Editing a nanobody against a helix-hairpin-helix protein

The target is a helix-hairpin-helix domain-containing protein from Actinomadura rubrisoli, possibly a single domain of it: MVARRSSRRAEARQLAAADPMSAKQLGIGRRDLPGRSYDDGGLIDVNRVPAEIFTHFSGVTAEKAAHVIAVRTSLGGAFSSVEELMAMVELPPDLLDEVAEYAIIIR

The starting nanobody, numbered sequentially along its chain: QVQLVESGGGLVQSGDSLRLSCTASGRIVSINEAGWYRQAPGKRRELVADIGTGGFTFYADSVKGRFTISRDNTKDTVYLQMNSLKPEDTAVYYCNADLRDSEYEYWGKGTQVTVSS

This is the structural model for those sequences.
């Protein structure tokens, strides 16, 4: 039996919090990259993924995805929290649960 | 106990469409997250598409624009609509799913899709 996806996400978040370097080396949050061996349950590293990955959130257009990247750049290259991402990009409030479930910020 | 049953596979020609279904059954069942994987002979199983809690979808590059994952929670069913099929899509297709009241991810036994040129 394989642990459910949300448990794998929780485990990956714990690893990223304890050892950010190892989390980055394992490709946690980088679904855009081929050849990853660590199953992080589908996490999205919002500070490292390309714009196209954001279009996979419900209702996010290519234009909005480009805006995410522009805002990230204006903040010095990184969001510091999901709350900051939601507010600064002005994503619809009904996306909060979806974004919070899959988004990761790795120090 | 809990079973995932795939259906809708078959033999089709290049350019055709197929719709795969994956139905969860058992006690109280509620699909939370699900995915479709495929395995061609001599190859490793690969992700085709998945759908998350809020409807977040992800597609392999090889199927983007041609395949669509969706679900109907009233039927505990996940679908894969496969359009513009190519011989390279020939594989056994497996669904998997997390259930809201279970700590485990479940797999179906697979359904064969064969696309002739």
């Amino acid at each position: 039996m394989v642990a459910r996806r949300s448990s794998r996400r929780a485990e990956a978040r714990q690893l990223a919090a304890a050892d950010p370097m190892s989390a980055k080396q394992l490709g946690i949050g980088r679904r855009d990259l081929p050849g990853r061996s660590y199953d992080d349950g589908g996490l999205i590293d919002v500070n490292r993924v390309p714009a196209e990955i954001f279009t996979h959130f419900s209702g996010v257009t290519a234009e909005k995805a480009a805006h995410v990247i522009a805002v990230r750049t204006s903040l010095g290259g990184a969001f510091s929290s999901v709350e900051e991402l939601m507010a600064m990009v002005e994503l619809p409030p009904d996306l909060l649960d979806e974004v919070a479930e899959y988004a990761i910020i790795i120090r | 106990q809990v079973q995932l049953v795939e259906s809708g596979g078959g033999l089709v020609q290049s350019g055709d469409s197929l719709r795969l279904s994956c139905t969860a059954s058992g006690r109280i069942v509620s699909i939370n997250e699900a995915g479709w994987y495929r395995q061609a002979p001599g190859k490793r199983r690969e992700l085709v598409a998945d759908i998350g809690t809020g409807g977040f979808t992800f597609y392999a590059d090889s199927v983007k624009g041609r395949f669509t994952i969706s679900r109907d929670n009233t039927k505990d069913t996940v679908y894969l609509q496969m359009n513009s099929l190519k011989p390279e899509d020939t594989a056994v297709y497996y669904c998997n799913a997390d259930l809201r009241d279970s700590e485990y991810e479940y797999w179906g036994k697979g359904t064969q899709v064969t696309v002739s040129s």

All structures here are predicted, and every effect on binding is computed from those models rather than measured.

1. What happens if we change the binder's threonine 53 to isoleucine, in CDR2? Computed binding goes up. Thr53 hydrogen-bonds through its backbone to the target's Tyr102. Ile53 keeps that bond and also packs against the target's Glu101 and Tyr102, so the gain probably comes from a larger, nonpolar side chain covering more of this helix. This variant becomes the template for further edits.

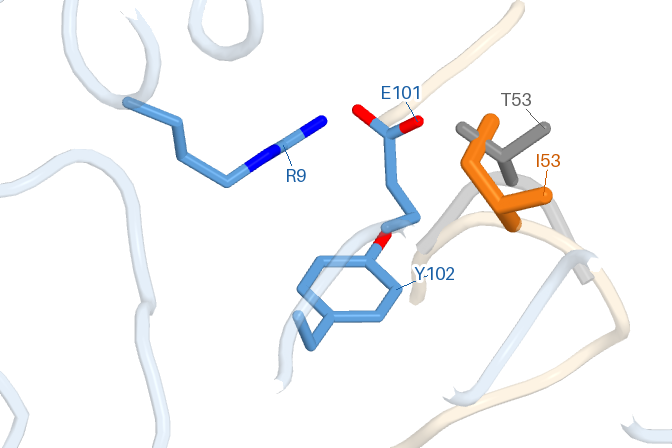
Threonine 53 to isoleucine beside the target's Arg9, Glu101 and Tyr102, with the old side chain in gray, the new one in orange and target residues in blue. In every panel, a dashed line is a polar contact in that particular model; some don't hold up in repeat predictions, and the text doesn't count them.

2. How does the binder respond to glutamate 33 to aspartate, in CDR1? The variant is a far poorer predicted binder, with no reliable pose. Glu33 lies against the target's Arg5, forms a salt bridge with Arg9, and hydrogen-bonds to Tyr102 and, through its backbone, to Arg5. Aspartate has the same charge but is one carbon shorter, which suggests that reach matters here. Glu33 stays.

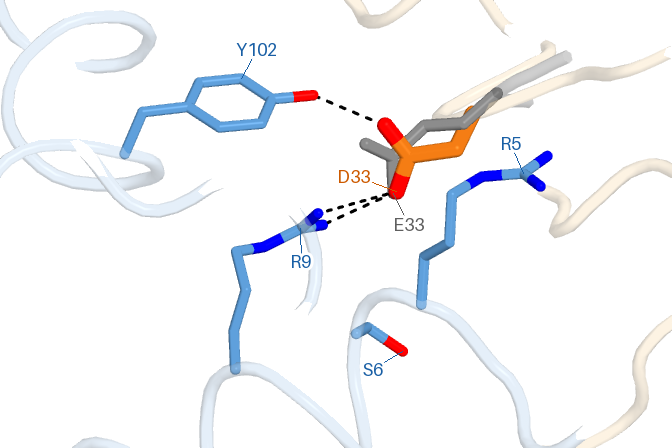
Glutamate 33 to aspartate, with the target's Arg5, Ser6, Arg9 and Tyr102.

3. Next door in CDR1, what does alanine 34 to threonine do? It is predicted to diminish binding greatly. Both residues only graze the target's Arg5, so the contacts do not explain the loss. Perhaps the larger side chain fits badly within the nanobody itself and disturbs the neighbouring Glu33. The template keeps alanine.

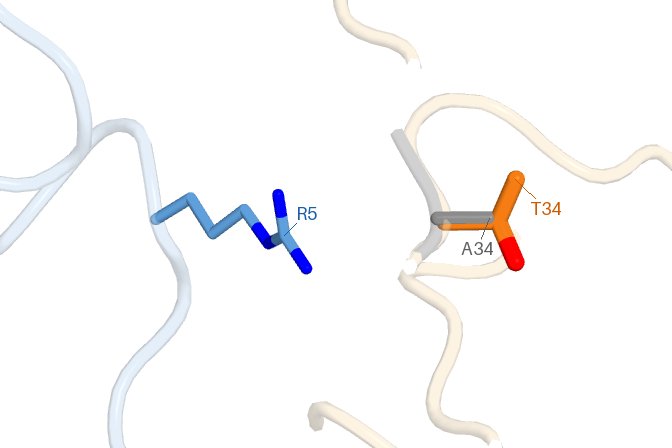
Alanine 34 to threonine, near the target's Arg5.

4. Back in CDR2, what follows from glycine 55 to glutamate? This is a better predicted binder. Gly55 hardly meets the target's Ser58 and Glu98, whereas Glu55 makes a backbone hydrogen bond to Ser58, a bond that the binder's Gly54 gives up. The binder's Ile53 gains packing on the target's Glu98 and the binder's Asp98 on Arg5, though Glu33 loses its backbone bond to Arg5. The benefit may lie in how the whole interface settles. Glu55 joins the template.

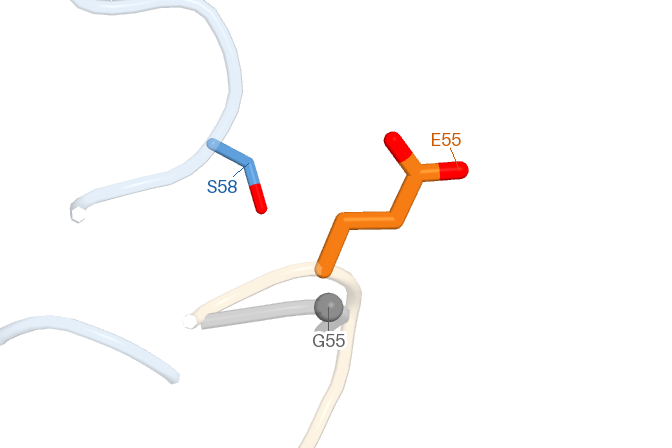
Glycine 55 to glutamate, beside the target's Ser58.

5. What about glutamate 105 to aspartate, in CDR3? Computed binding goes down. Either residue pairs backbone to backbone with the target's Val2, packs against it, and forms salt bridges with Arg5 and Arg8. The difference appears at the binder's Asp98, which picks up a salt bridge with Arg4 but loses its packing on Arg5 and its bond to that residue's backbone. The shorter acid may hold the target's N-terminal segment in a less favorable position. Glu105 is retained.

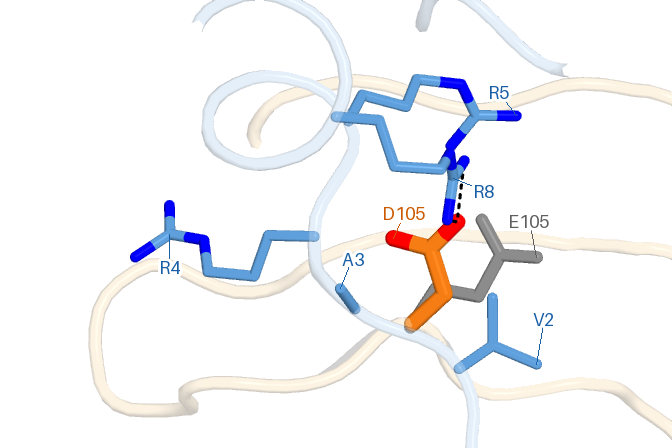
Glutamate 105 to aspartate, with the target's Val2, Ala3, Arg4, Arg5 and Arg8.

6. Returning to CDR1, how does alanine 34 to aspartate fare? Computed binding falls sharply, and the complex cannot be modelled with confidence. An acid might seem a natural partner for the target's Arg5, but Ala34 scarcely reaches that residue. Taken with the threonine variant, the result suggests a position with little room for anything larger or more polar. Ala34 remains.

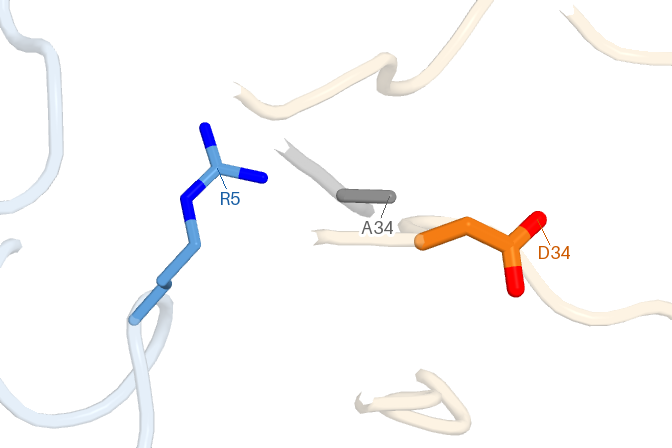
Alanine 34 to aspartate, near the target's Arg5.

7. What is the effect of aspartate 50 to glutamine, in CDR2? The edit is predicted to diminish binding. In the template, Asp50 forms salt bridges with the target's Arg5 and Arg31, while Gln50 offers only a hydrogen bond to Arg31. A neutral amide cannot balance the positive charge of these arginines, which is the likely cost. We keep the aspartate.

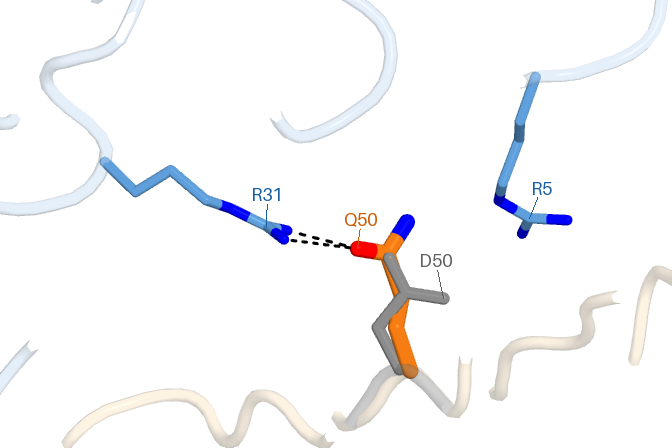
Aspartate 50 to glutamine, with the target's Arg5 and Arg31.

8. Suppose we change glutamate 33 to leucine in CDR1: what then? The result is a much poorer predicted binder, for which no dependable pose emerges. Leucine could in principle pack against the target's Arg5, but it cannot replace the salt bridge to Arg9 or the hydrogen bond to Tyr102. Since aspartate also does badly, this site seems to need both the charge and the length of glutamate. The template is unchanged.

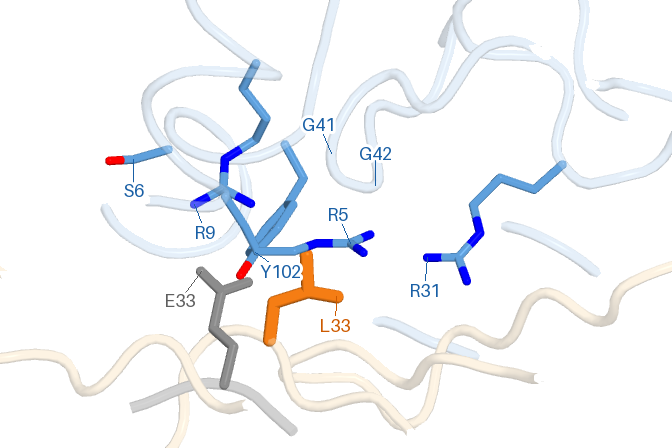
Glutamate 33 to leucine, among target residues including Arg5, Arg9, Arg31 and Tyr102.

9. Where does phenylalanine 58 to lysine, in CDR2, take us? It is predicted to boost binding. Phe58 packs against the target's Arg31 and His56, and Lys58 preserves that packing while adding a hydrogen bond to the backbone of Arg31. Elsewhere, the binder's Phe56 gains contact with Arg31 and Glu33 recovers its backbone bond to Arg5, although Asp50 loses its salt bridge with Arg31. Lysine probably suits the spot because its long stem can pack while its tip donates a hydrogen bond. Lys58 is carried forward with Ile53 and Glu55.

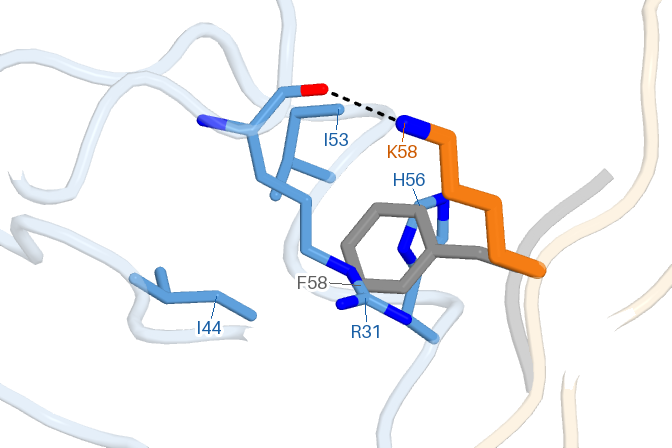
Phenylalanine 58 to lysine, with the target's Arg31, Ile44, Ile53 and His56.

10. What comes of glutamate 55 to proline, in the same loop? Computed binding drops steeply, leaving no trustworthy pose. The binder's Glu55 rests against the target's Ser58 and hydrogen-bonds to it through the backbone. Proline has no backbone NH to donate and restricts the shapes a loop can take, and either property could upset this part of CDR2. The template holds on to Glu55.

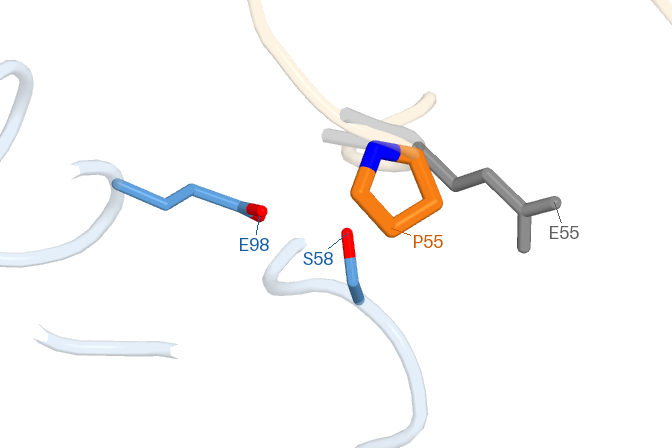
Glutamate 55 to proline, with the variant laid onto the earlier design's pose near the target's Ser58 and Glu98.

11. One position along, how does phenylalanine 56 to leucine turn out? It makes a far poorer predicted binder. The binder's Phe56 nestles among the target's Arg31, Ile44, His56, Phe57, Glu98 and Tyr102. Leu56 no longer reaches Arg31 or Ile44, the binder's Glu55 loses its hold on the target's Ser58, and Glu33 loses its backbone bond to Arg5. Leucine is hydrophobic too, but apparently too small to fill this pocket as the ring does. Phe56 stays.

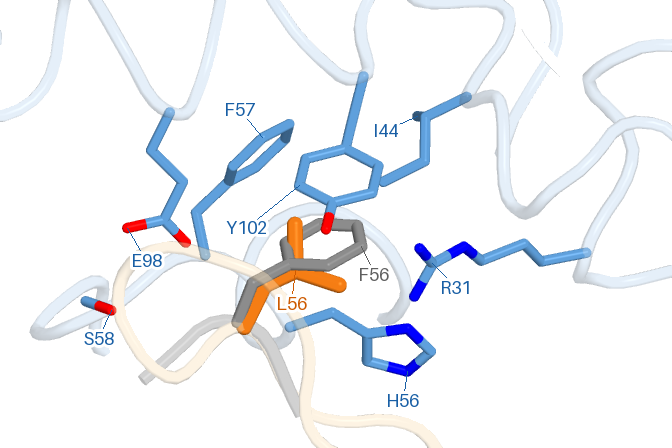
Phenylalanine 56 to leucine, surrounded by target residues including Arg31, Ile44, His56, Phe57 and Tyr102.

12. In CDR3, what does arginine 100 to lysine bring? Computed binding is about the same. The binder's Arg100 only brushes the target's Arg4, while Lys100 makes a backbone hydrogen bond to it. Around the target's Arg5, the binder's Ala34 gains a backbone bond, Glu33 loses its own, and Asp98 loses its packing and salt bridge. These gains and losses seem to cancel, and the template keeps arginine.

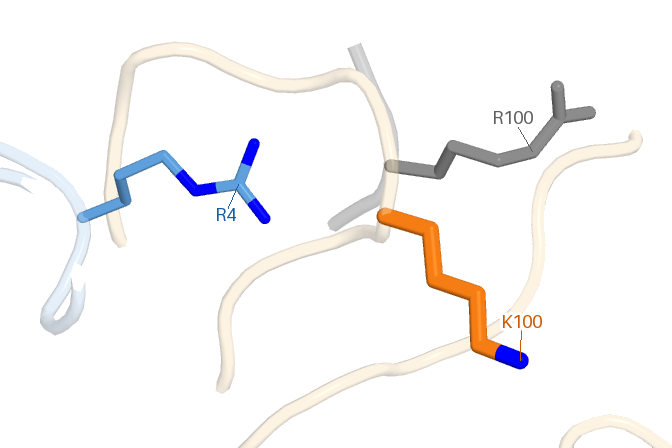
Arginine 100 to lysine, beside the target's Arg4.

13. And threonine 57 to isoleucine, in CDR2? Predicted binding hardly moves. With either side chain, the binder's residue 57 pairs backbone to backbone with the target's His56. The same substitution adds packing at position 53, but here it finds no new contact, which plausibly explains the different outcome. Thr57 is left in place.

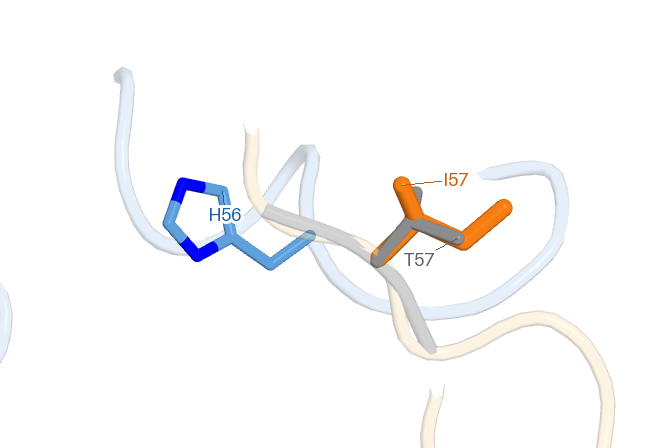
Threonine 57 to isoleucine, beside the target's His56.

14. What happens with phenylalanine 56 to tyrosine, also in CDR2? The edit is predicted to diminish binding severely, and the pose shifts. Tyr56 still packs on the target's Arg31 and now hydrogen-bonds to Arg36, but it leaves the rest of the pocket. The binder's Ile53 trades its packing on Glu101 and its bond to Tyr102 for a backbone bond to Arg31, and Glu33 loses its backbone bond to Arg5. New packing by the binder's Glu33 on Tyr102 and Tyr37 on Val2 does not compensate. The pocket appears not to accommodate the added hydroxyl, so Phe56 remains.

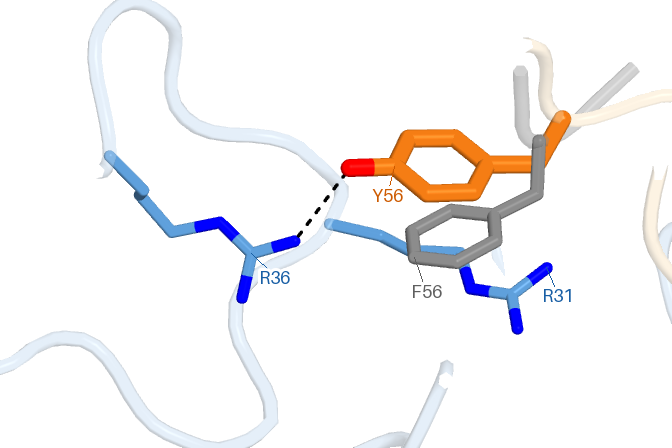
Phenylalanine 56 to tyrosine, with the old binder laid onto the new pose near the target's Arg31 and Arg36.

15. How does glutamate 33 to leucine behave now that the template carries Lys58? Once again computed binding falls steeply, with no credible pose. The template's Glu33 still links the target's Arg5, Arg9 and Tyr102, and the improvement in CDR2 evidently cannot make up for removing its carboxylate. Glutamate is kept.

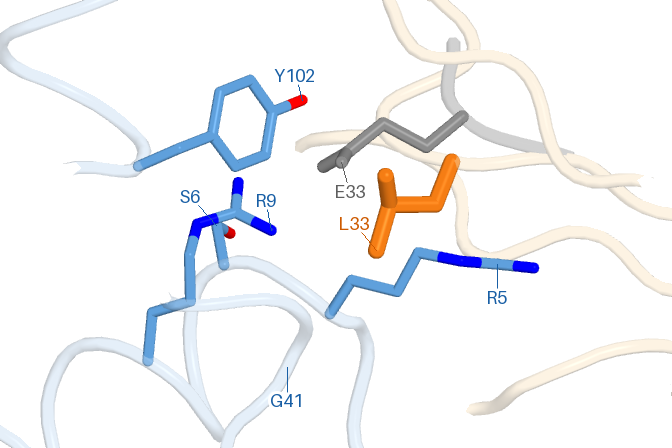
Glutamate 33 to leucine, with the variant laid onto the earlier design's pose near the target's Arg5, Ser6, Arg9, Gly41 and Tyr102.

16. What do we get from glutamate 55 to serine, in CDR2? We get a much poorer predicted binder. Ser55 keeps both the backbone bond to the target's Ser58 and the packing against it, so its own contacts do not account for the drop. The binder's Phe56 gains a backbone bond to the target's Glu98, but Glu33 loses its backbone bond to Arg5, and the binder's Lys58 comes close to the like-charged Arg31. Glutamate may help by keeping the loop well seated, and it stays.

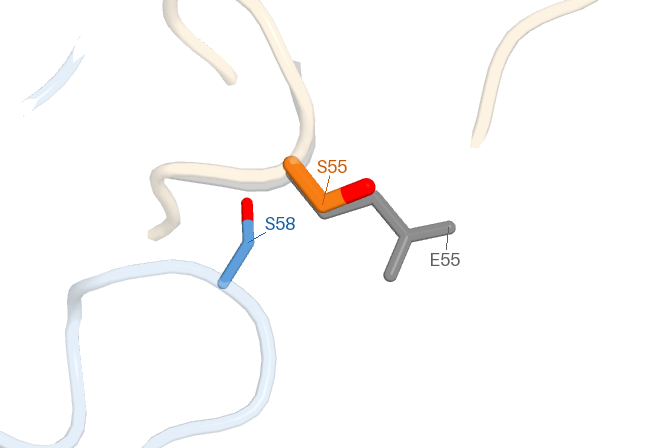
Glutamate 55 to serine, beside the target's Ser58.

The best design overall is variant 9, which combines threonine 53 to isoleucine, glycine 55 to glutamate and phenylalanine 58 to lysine. It is a far better predicted binder than the starting nanobody, and its interface is modelled with confidence.

Its sequence: QVQLVESGGGLVQSGDSLRLSCTASGRIVSINEAGWYRQAPGKRRELVADIGIGEFTKYADSVKGRFTISRDNTKDTVYLQMNSLKPEDTAVYYCNADLRDSEYEYWGKGTQVTVSS

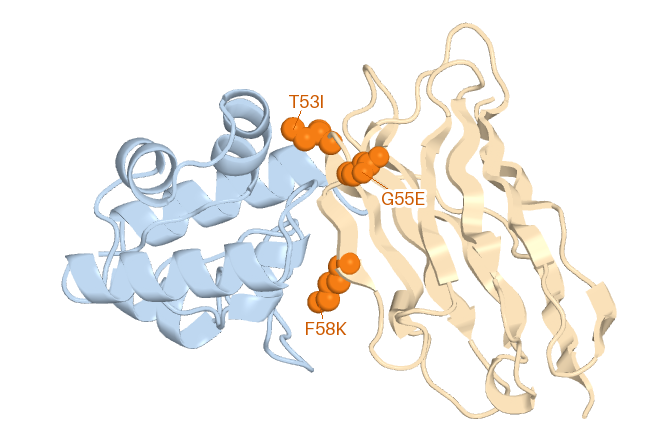
The whole final complex, with the target in pale blue, the binder in pale orange and the side chains that differ from the start as orange spheres.

So what does this target want from a binder? Facing its arginine-rich N-terminus, the predictions favor acids of the right length: Glu33 for Arg9 and Tyr102, Glu105 for Arg5 and Arg8, and Asp50 for Arg5. The binder's Asp98, never edited, also grips Arg5, while the CDR3 backbone runs along the target's Val2 and Arg4.

In CDR2, the predictions favor Phe56 filling the pocket around the target's Ile44, His56, Phe57 and Tyr102. Around it they prefer nonpolar Ile53 against the helix bearing Glu101 and Tyr102, Glu55 beside the target's Ser58, and Lys58 reaching the backbone of Arg31. Binder positions 57 and 100 tolerate the substitutions tried, without benefit.

The edits to avoid, by these predictions, are shortening Glu33 or Glu105, removing the charge of Glu33 or Asp50, putting something larger and polar in place of Ala34, placing proline or serine at position 55, and exchanging Phe56 for even such close relatives as leucine or tyrosine.